# Antibody binding to a HypC-family chaperone

The target is a HypC/HybG/HupF family hydrogenase formation chaperone from the Patescibacteria group, or possibly one domain of it. The site combines its largely hydrophobic N-terminus, a neighbouring strand-and-loop surface and a helix near the C-terminus.

Target: MCLTIPHKIIRLNDQVAIVKTAKQGEKQVSVAALSDLKIGDWVLVNANIAVQKIDAAEAKEINKMLI

Starting antibody Fv: VH: QVQLVQSGAEVKKPGSSVKVSCKASGGSFGYYSDGWVRQAPGQGLEWVGSVIPLLGSANYARKFQGRVTITADKSSNIAYMELTSLRFEDTAVYYCARWGYRGSDDDDDDDLELEEVWGQGTTVTVSS VL: QSALTQPPSASGSPGQSVTISCTGTYNDIGRYDTVSWYQQHAGKVPKLMIFEVSRRPSGVPDRFSGSKSGNTASLTVSGLQAEDEADYYCSSLDASGLSDVFGGGTKLTVL

Co-folded model of the target and the binder:
């Protein structure tokens, strides 16, 4: 059982995104389960899969709690 | 250190419902998931579902869809699992567990640390 | 019945290495890096040993390692010790990406 962590999309195509967090470097994740994504959007990531789009306010709140 | 303390053992009749609580104490997670896993006597682990209290969303195993509700009360730091229409095969120990990430104090370490805590388990016996 | 297949048992002598397999499909283990491994001693609560295929939580000894190839994940316990005798469960996200599923478990015996 793993917890999903907010990541920001920095590069994107239909199936795959390059994402990052404030503390971690870039990584590649699948976005095949989501739609209507754009660069700059925030997603909850479990390992190598994006499972849910979240808004920037939610991402900011979560990121404050990860410190 | 965070500890998860679950409500006490229950004996229930078929067709009834049970609600198990899981209270966190002794510290805090900021962002975390509360999950529920059960184990029937002599059997393996079975995922029931989980909730992220900050987001309010829950996910359930397909076999429990329609019979299980998992919630969390952020103000009291208590999570709940309610299972309805109980059957004999629902006899099991029900565990809550909490997972959270936090940053390392080491400036050279970019990895988040995973923290994991389990409750002691709640025995639910479905008997006529 | 489990969607993830584990052997029901495994064994080894002290100091040996033992590998426990966990087989799913392309749509879960094959494509997702969400495999976890749990240790459960008799009468005790489970403990997370490996997450994200190969990562160890703080406090787990490095003689526990995880990997995957294709649709099969593996837990390797090297330098086998008596206290490693326990049940081991794999888990992963299922094909939906929203739900977890456990393997059936493997009883590891230390000879």
């Amino acid at each position: 059982m793993c917890l999903t962590i907010p990541h920001k999309i920095i590069r994107l195509n239909d199936q795959v995104a390059i994402v990052k967090t404030a503390k971690q470097g870039e990584k590649q994740v699948s976005v095949a389960a989501l739609s209507d994504l754009k660069i700059g959007d925030w997603v909850l990531v479990n390992a190598n899969i994006a499972v849910q789009k979240i808004d920037a306010a939610e991402a900011k709140e979560i990121n404050k709690m990860l410190i | 250190q965070v500890q998860l303390v679950q409500s006490g053992a229950e004996v229930k009749k078929p067709g009834s419902s049970v609600k198990v609580s899981c209270k966190a104490s002794g510290g805090s997670f900021g962002y975390y998931s509360d999950g529920w896993v059960r184990q029937a006597p002599g059997q393996g682990l079975e995922w029931v579902g989980s909730v992220i209290p900050l987001l309010g969303s829950a996910n359930y195993a397909r076999k429990f869809q329609g019979r299980v509700t998992i919630t969390a009360d952020k103000s009291s730091n208590i999570a709940y699992m309610e299972l309805t229409s109980l059957r004999f095969e629902d006899t099991a120990v029900y565990y809550c567990a909490r997972w959270g990430y936090r940053g390392s104090d080491d400036d050279d370490d970019d990895d988040l640390e995973l923290e994991e805590v389990w409750g002691q388990g709640t025995t639910v016996t479905v008997s006529s | 019945q489990s969607a993830l297949t584990q052997p029901p048992s495994a064994s080894g002598s002290p100091g040996q290495s033992v590998t426990i397999s966990c087989t799913g499909t392309y749509n879960d283990i094959g494509r997702y890096d969400t495999v976890s491994w749990y240790q459960q001693h008799a009468g005790k609560v489970p403990k997370l040993m490996i997450f994200e295929v190969s990562r160890r939580p703080s406090g787990v000894p490095d003689r526990f390692s995880g990997s995957k190839s294709g649709n099969t994940a593996s837990l390797t316990v090297s330098g086998l010790q008596a206290e490693d005798e326990a049940d081991y469960y794999c888990s992963s996200l299922d094909a939906s990406g929203l739900s977890d599923v456990f393997g059936g478990g493997t009883k590891l015996t230390v000879l």

All structures and binding outcomes here come from computation, with no measurements behind them. Numbering runs sequentially along each chain. Antibody residues are marked heavy or light, and unmarked residues belong to the target.

## The N-terminus and the loops around it

The first design changes light serine 36 to asparagine, in CDR-L1, where the serine grazes Met1 and Cys2. Computed binding holds level, and the starting design remains the running best. The asparagine only brushes Cys2, so neither small polar residue seems to contribute much.

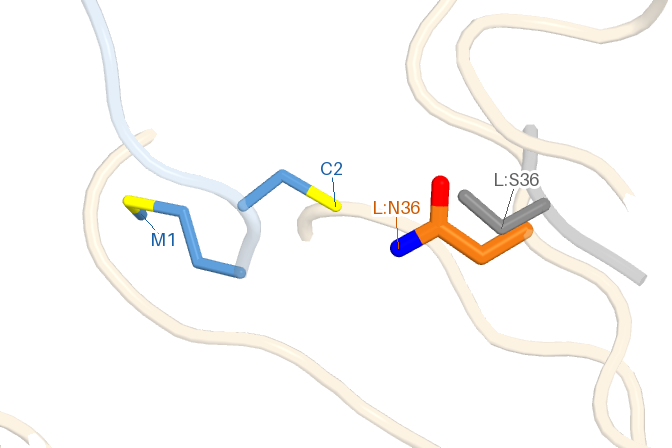
Light serine 36 to asparagine beside Met1 and Cys2, with the old side chain gray, the new one orange and the target's residues blue. These views use one predicted model apiece and draw its polar contacts as dashes; only those that persist from model to model count as bonds in the text.

Next come heavy tyrosine 31 to tryptophan and heavy isoleucine 52 to tyrosine. The tyrosine in CDR-H1 lies against Leu3, Ile62, Met65 and Leu66 and hydrogen bonds to the Thr4 backbone, while the isoleucine in CDR-H2 touches Leu3. The design comes out behind in the prediction. It has no reliable pose, but two larger side chains may crowd Leu3.

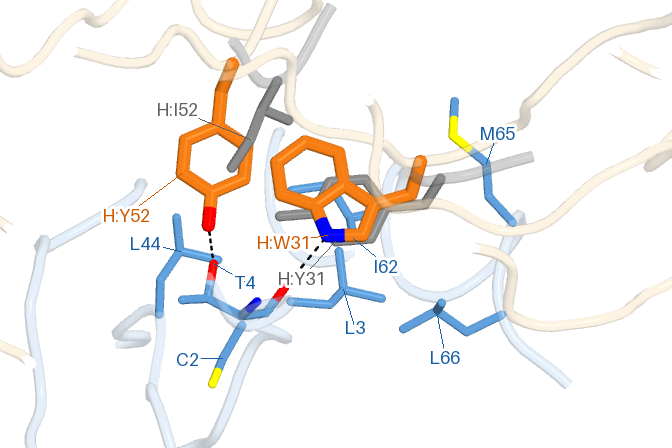
Heavy tyrosine 31 to tryptophan and isoleucine 52 to tyrosine near Leu3, Thr4, Ile62, Met65 and Leu66.

Another design combines heavy serine 50 to alanine, heavy tyrosine 101 to aspartate and light tyrosine 32 to arginine. The serine has no lasting contact, the heavy tyrosine covers Leu3 and Ile5, and the light one meets Ile49. A weaker binder is expected. Its placement is uncertain, though putting charges against hydrophobic residues is a plausible cost.

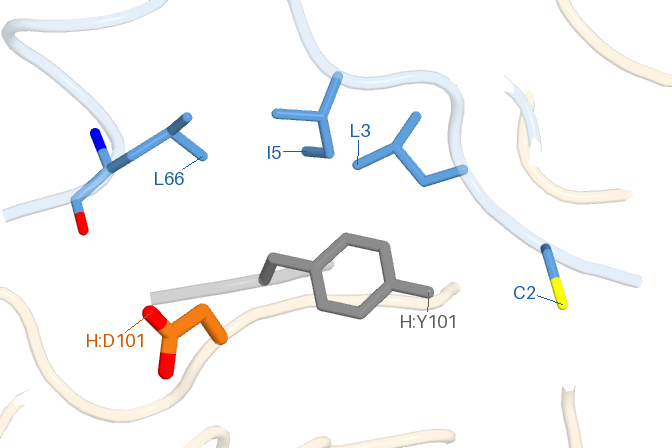
Heavy tyrosine 101 to aspartate, overlaid on the earlier pose near Leu3, Ile5 and Leu66.

Heavy arginine 102 to tryptophan is tried with light arginine 31 to phenylalanine and light tyrosine 32 to glutamine. The heavy arginine skims Leu66, the light arginine's backbone bonds to Asn48, and the tyrosine rests on Ile49. Computed binding goes down. The model cannot place this antibody with confidence, leaving the cause open.

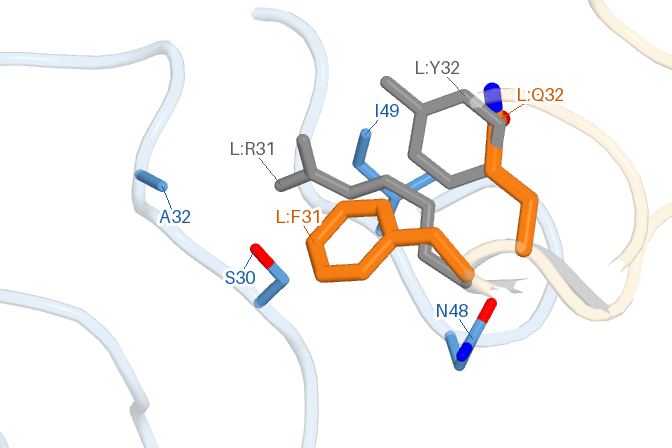
Light arginine 31 to phenylalanine and tyrosine 32 to glutamine, overlaid on the earlier pose near Ser30, Asn48 and Ile49.

Light aspartate 33 to proline alters a CDR-L1 residue that leans on Asn48 and bonds to it through the backbone. The edit is predicted to be tolerated, without displacing the running best. Proline has no backbone NH to donate and the bond disappears, but its ring fits against Ala47 and Asn48, which may compensate.

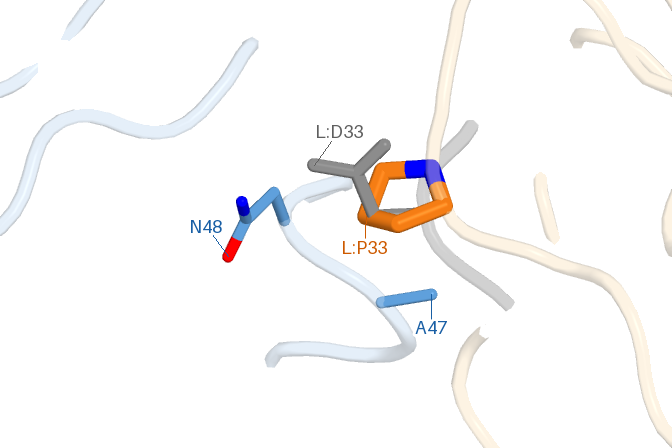
Light aspartate 33 to proline beside Ala47 and Asn48.

## The strands and the edge of the site

Heavy serine 57 to methionine is paired with heavy leucine 112 to lysine. The CDR-H2 serine just reaches Gln52, and the CDR-H3 leucine sits against Ile5. This design comes out ahead in the prediction and becomes the running best, carrying both edits forward. The methionine stretches across Leu44 and Gln52, while the lysine leaves Ile5 and grazes Lys23. The longer nonpolar side chain is the likelier source of the gain, though neither edit is tested alone.

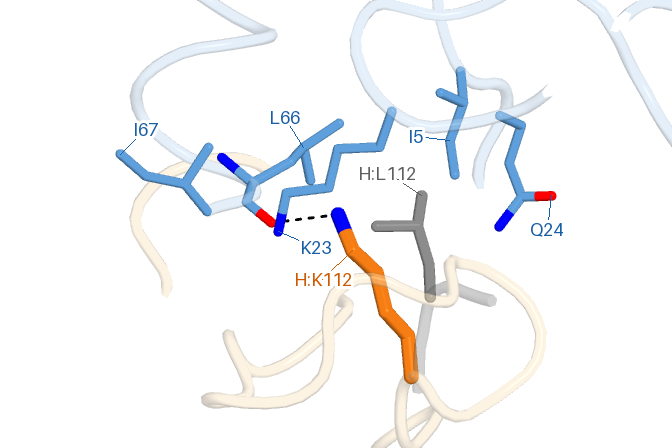
Heavy leucine 112 to lysine near Ile5, Lys23, Gln24 and Leu66.

In CDR-L3, light leucine 93 to phenylalanine replaces a residue in faint contact with Asn46, Ile49 and Val51. The edit is predicted to stabilize the complex and joins the running best. The ring settles against Met1 and Val51, probably filling hydrophobic space that leucine leaves open. Nearby, light Tyr32 gains packing and a hydrogen bond with Ser30.

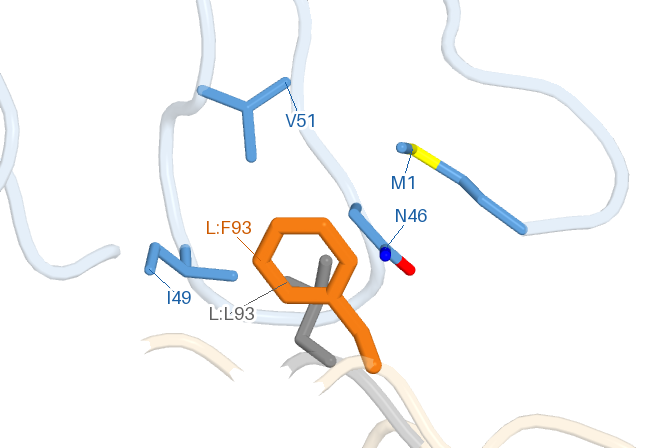
Light leucine 93 to phenylalanine among Met1, Asn46, Ile49 and Val51.

## CDR-L1 and the Asn48 loop

The following design makes heavy glycine 103 to aspartate, heavy lysine 112 to leucine and light tyrosine 32 to phenylalanine. In the running best, the glycine has no stable partner, the lysine bonds to the Leu66 backbone, and the tyrosine bonds to Ser30 and lies against it, Asn48 and Ile49. The prediction is about even, so nothing is kept. The aspartate forms a salt bridge with Lys23, the leucine returns to Ile5, and phenylalanine preserves the ring's packing. These gains may offset the lost hydrogen bonds.

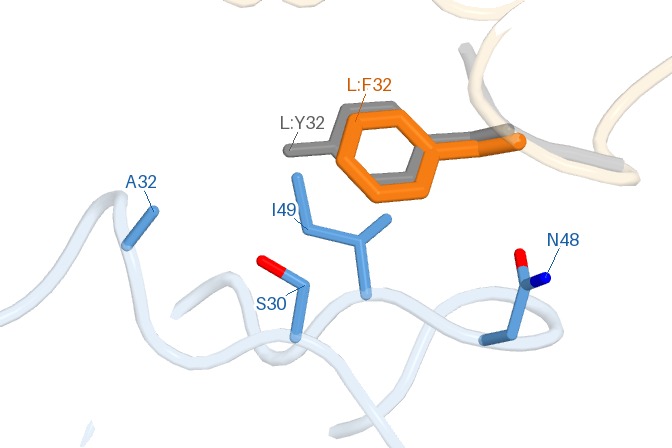
Light tyrosine 32 to phenylalanine near Ser30, Asn48 and Ile49.

Light tyrosine 32 to valine, made alone, targets the same contacts with Ser30, Asn48 and Ile49. It is predicted to be damaging. The valine meets Ala47 instead, light Asp33 loses its backbone bond to Asn48, and heavy Tyr101 leaves Ile5. The cost may lie in this wider rearrangement more than in the missing ring.

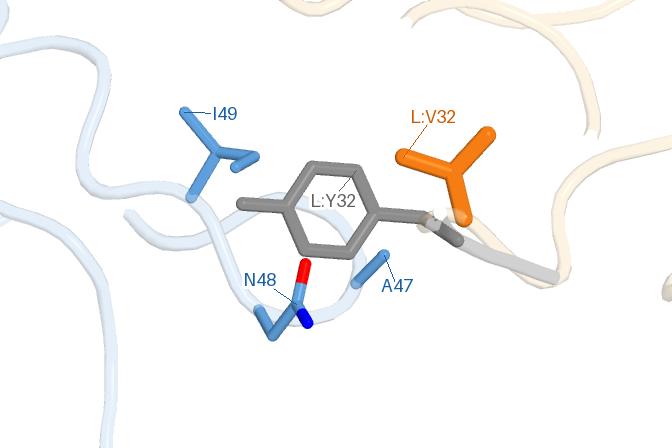
Light tyrosine 32 to valine near Ala47, Asn48 and Ile49, with the earlier antibody overlaid on the new pose.

Light tyrosine 32 to glycine comes with heavy glycine 103 to alanine and heavy aspartate 109 to lysine. The tyrosine has the contacts just described, the heavy glycine has no steady ones, and the aspartate brushes Lys23 and Gln24. Computed binding hardly moves, and the running best stands. Neither new heavy residue engages the target, and the new glycine only skims Asn48 and Ile49. Light Arg31 moves onto Ile49, perhaps standing in for the ring.

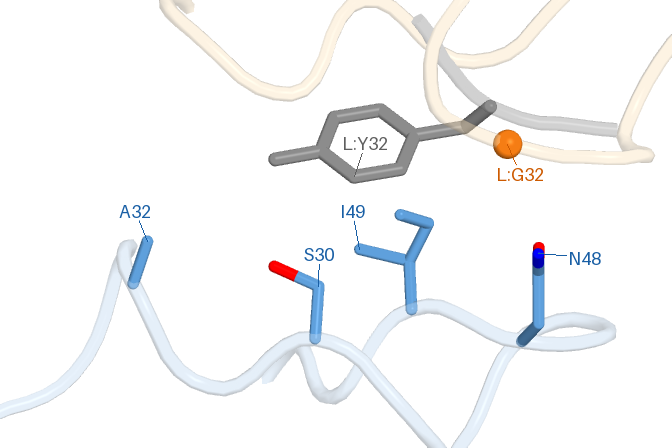
Light tyrosine 32 to glycine near Ser30, Asn48 and Ile49.

Light aspartate 33 to serine changes a residue that now touches Asn48 and bonds to it through both backbone and side chain. The design is expected to be a weaker binder. Serine retains only the backbone bond. Since proline packs here and is tolerated in the starting design, covering Asn48 may matter more than charge.

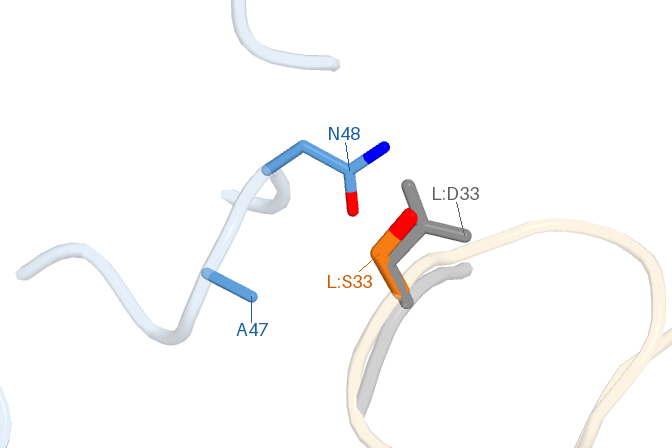
Light aspartate 33 to serine beside Ala47 and Asn48.

## The heavy chain between Thr4 and the helix

Three heavy edits come together: tyrosine 31 to lysine, serine 33 to aspartate and tyrosine 101 to phenylalanine. Heavy Tyr31 spans Leu3, Ile5, Ile62 and Leu66 and bonds to the Thr4 backbone, the serine grazes Cys2 and Leu3, and heavy Tyr101 covers Leu3, Ile5 and Leu66. Computed binding falls sharply. The aspartate gains hydrogen bonds to Thr4, but the lysine keeps only Ile62 and the phenylalanine only Leu3. Uncovering so much hydrophobic surface probably outweighs the new bonds.

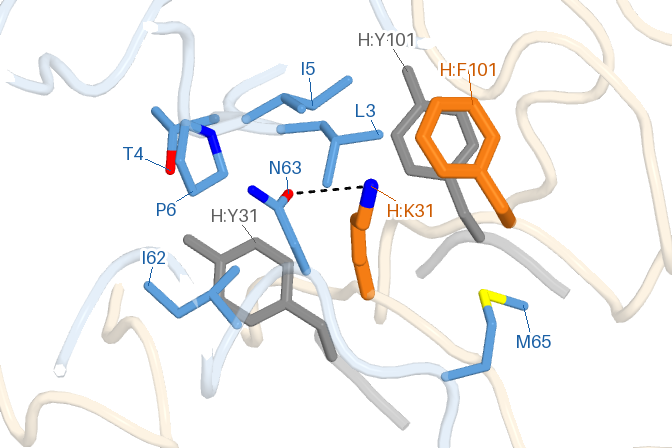
Heavy tyrosine 31 to lysine and tyrosine 101 to phenylalanine near Leu3, Thr4, Ile5 and Ile62.

Heavy serine 33 to glutamine is combined with heavy leucine 54 to lysine and light tyrosine 32 to valine. The serine lightly touches Cys2 and Leu3, the leucine lies along Glu61, Ile62 and Met65, and the tyrosine contacts Ser30, Asn48 and Ile49. The set is predicted to be advantageous, and all three edits enter the running best.

The glutamine rests on Leu3 and bonds to the backbone and side chain of Thr4. The lysine preserves the helix packing, and its charge may suit Glu61, although no salt bridge is seen. The valine now meets Ile49. Because it is unfavorable alone in the prediction, the heavy edits probably supply the gain, in unknown shares.

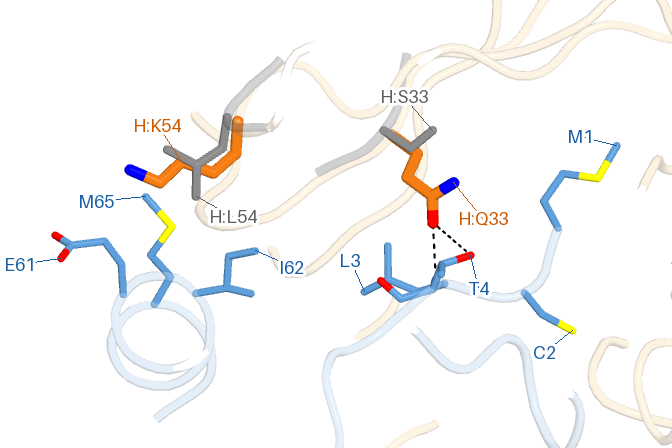
Heavy leucine 54 to lysine and serine 33 to glutamine near Leu3, Thr4, Glu61, Ile62 and Met65.

## Around Cys2, Leu3 and Ala33

Light threonine 34 to glutamine accompanies light leucine 98 to phenylalanine. The CDR-L1 threonine touches Cys2 and Asn46, and the CDR-L3 leucine touches Ala33. The pair comes out behind in the prediction. The glutamine trades Asn46 for Ala47 and the phenylalanine adds Val51, so the contacts offer no clear explanation.

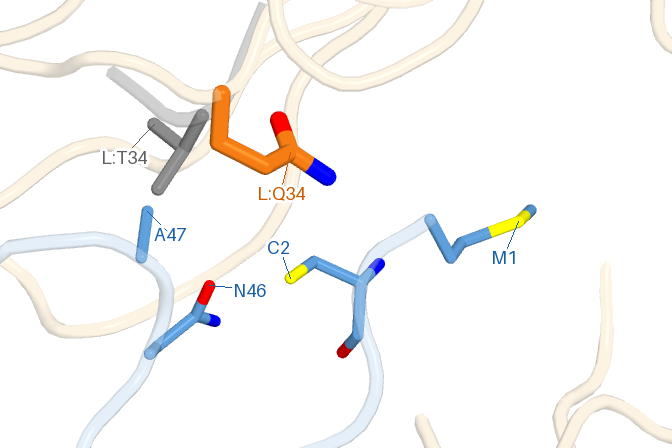
Light threonine 34 to glutamine near Cys2, Asn46 and Ala47.

Heavy leucine 114 to phenylalanine enlarges a CDR-H3 residue lying against Leu3. Predicted binding is essentially unchanged, and the leucine stays. The ring leaves Leu3 and just reaches Met1, while heavy Glu116 gains contact with Met1, possibly evening the balance.

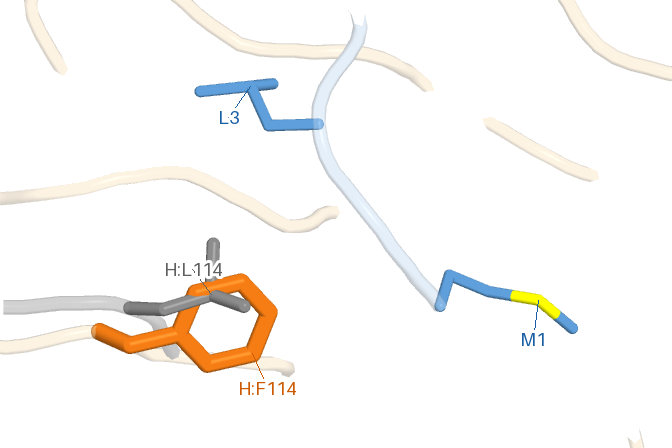
Heavy leucine 114 to phenylalanine near Met1 and Leu3.

Heavy leucine 114 to proline is joined by light aspartate 33 to glycine and light leucine 98 to phenylalanine. The old residues contact Leu3, Asn48 and Ala33 respectively. The edits are predicted to destabilize the complex severely. Proline and glycine hold no steady contacts, and the phenylalanine shifts to Val51. Heavy Gln33, Trp47 and Trp99 also lose interactions with the N-terminus, suggesting that altered loop backbones disturb the core.

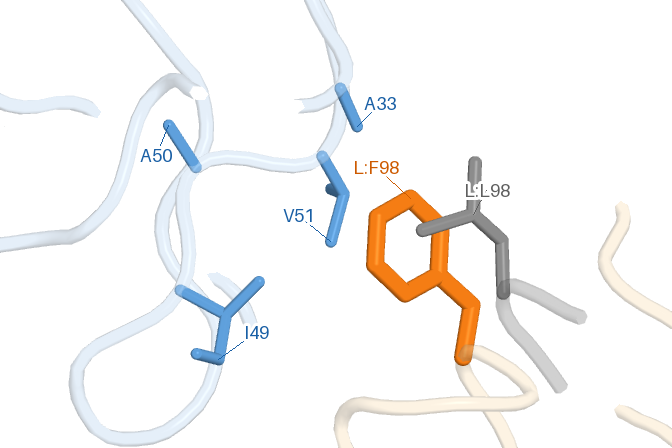
Light leucine 98 to phenylalanine near Ala33, Ile49 and Val51.

A heavy-chain design makes leucine 55 to phenylalanine, glycine 100 to alanine and tyrosine 101 to glutamine. The leucine meets Leu44, Glu58 and Ile62, the glycine grazes Leu3, and the tyrosine covers Leu3 and Leu66. A much weaker binder is expected. The phenylalanine adds Ile54 and the alanine still grazes Leu3, but the glutamine only brushes the tyrosine's partners. Heavy Gln33 also loses Leu3 and its bond to the Thr4 backbone. Removing the ring is a likely cause, though it is not isolated.

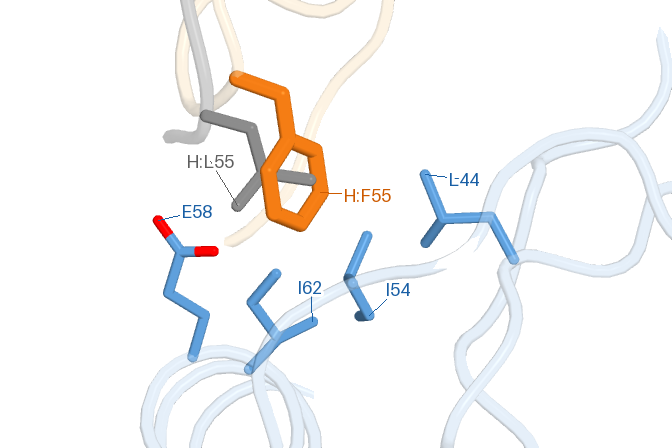
Heavy leucine 55 to phenylalanine near Leu44, Ile54, Glu58 and Ile62.

## The whole interface

The overall best design carries heavy Gln33, Lys54, Met57 and Lys112 with light Val32 and Phe93. It comes out far ahead of the start in the prediction, with a confidently modelled interface.

Final sequence: VH: QVQLVQSGAEVKKPGSSVKVSCKASGGSFGYYQDGWVRQAPGQGLEWVGSVIPKLGMANYARKFQGRVTITADKSSNIAYMELTSLRFEDTAVYYCARWGYRGSDDDDDDDKELEEVWGQGTTVTVSS VL: QSALTQPPSASGSPGQSVTISCTGTYNDIGRVDTVSWYQQHAGKVPKLMIFEVSRRPSGVPDRFSGSKSGNTASLTVSGLQAEDEADYYCSSFDASGLSDVFGGGTKLTVL

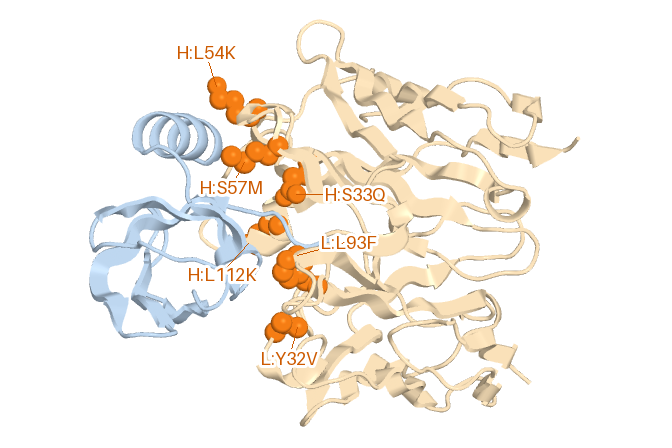
The final complex, with the target pale blue, the antibody pale orange and side chains that differ from the start as orange spheres.

The predictions favor enclosing the target's N-terminus with aromatic side chains and hydrogen bonds. Heavy Trp47 and Trp99 and light Phe102 surround Met1, while heavy Glu116 and light Tyr38 bond to its backbone. Heavy Tyr31 and Tyr101 link Leu3 to the helix, and heavy Gln33 is long enough to both touch Leu3 and bond to Thr4.

On the helix and strands, they favor side chains with long nonpolar portions at heavy 54, 55 and 57. Phenylalanine at light 93, against Val51, is the one gain traced to a single edit. Light 33 appears to need a side chain that covers Asn48, whereas the preference at light 32 depends on the accompanying edits.

The predictions argue against shrinking light 33 or replacing heavy Tyr31 and Tyr101, though those tyrosines are only changed alongside other residues. Extra bulk is not favored everywhere: phenylalanine brings no computed gain at heavy 114, and both designs with it at light 98 fall behind.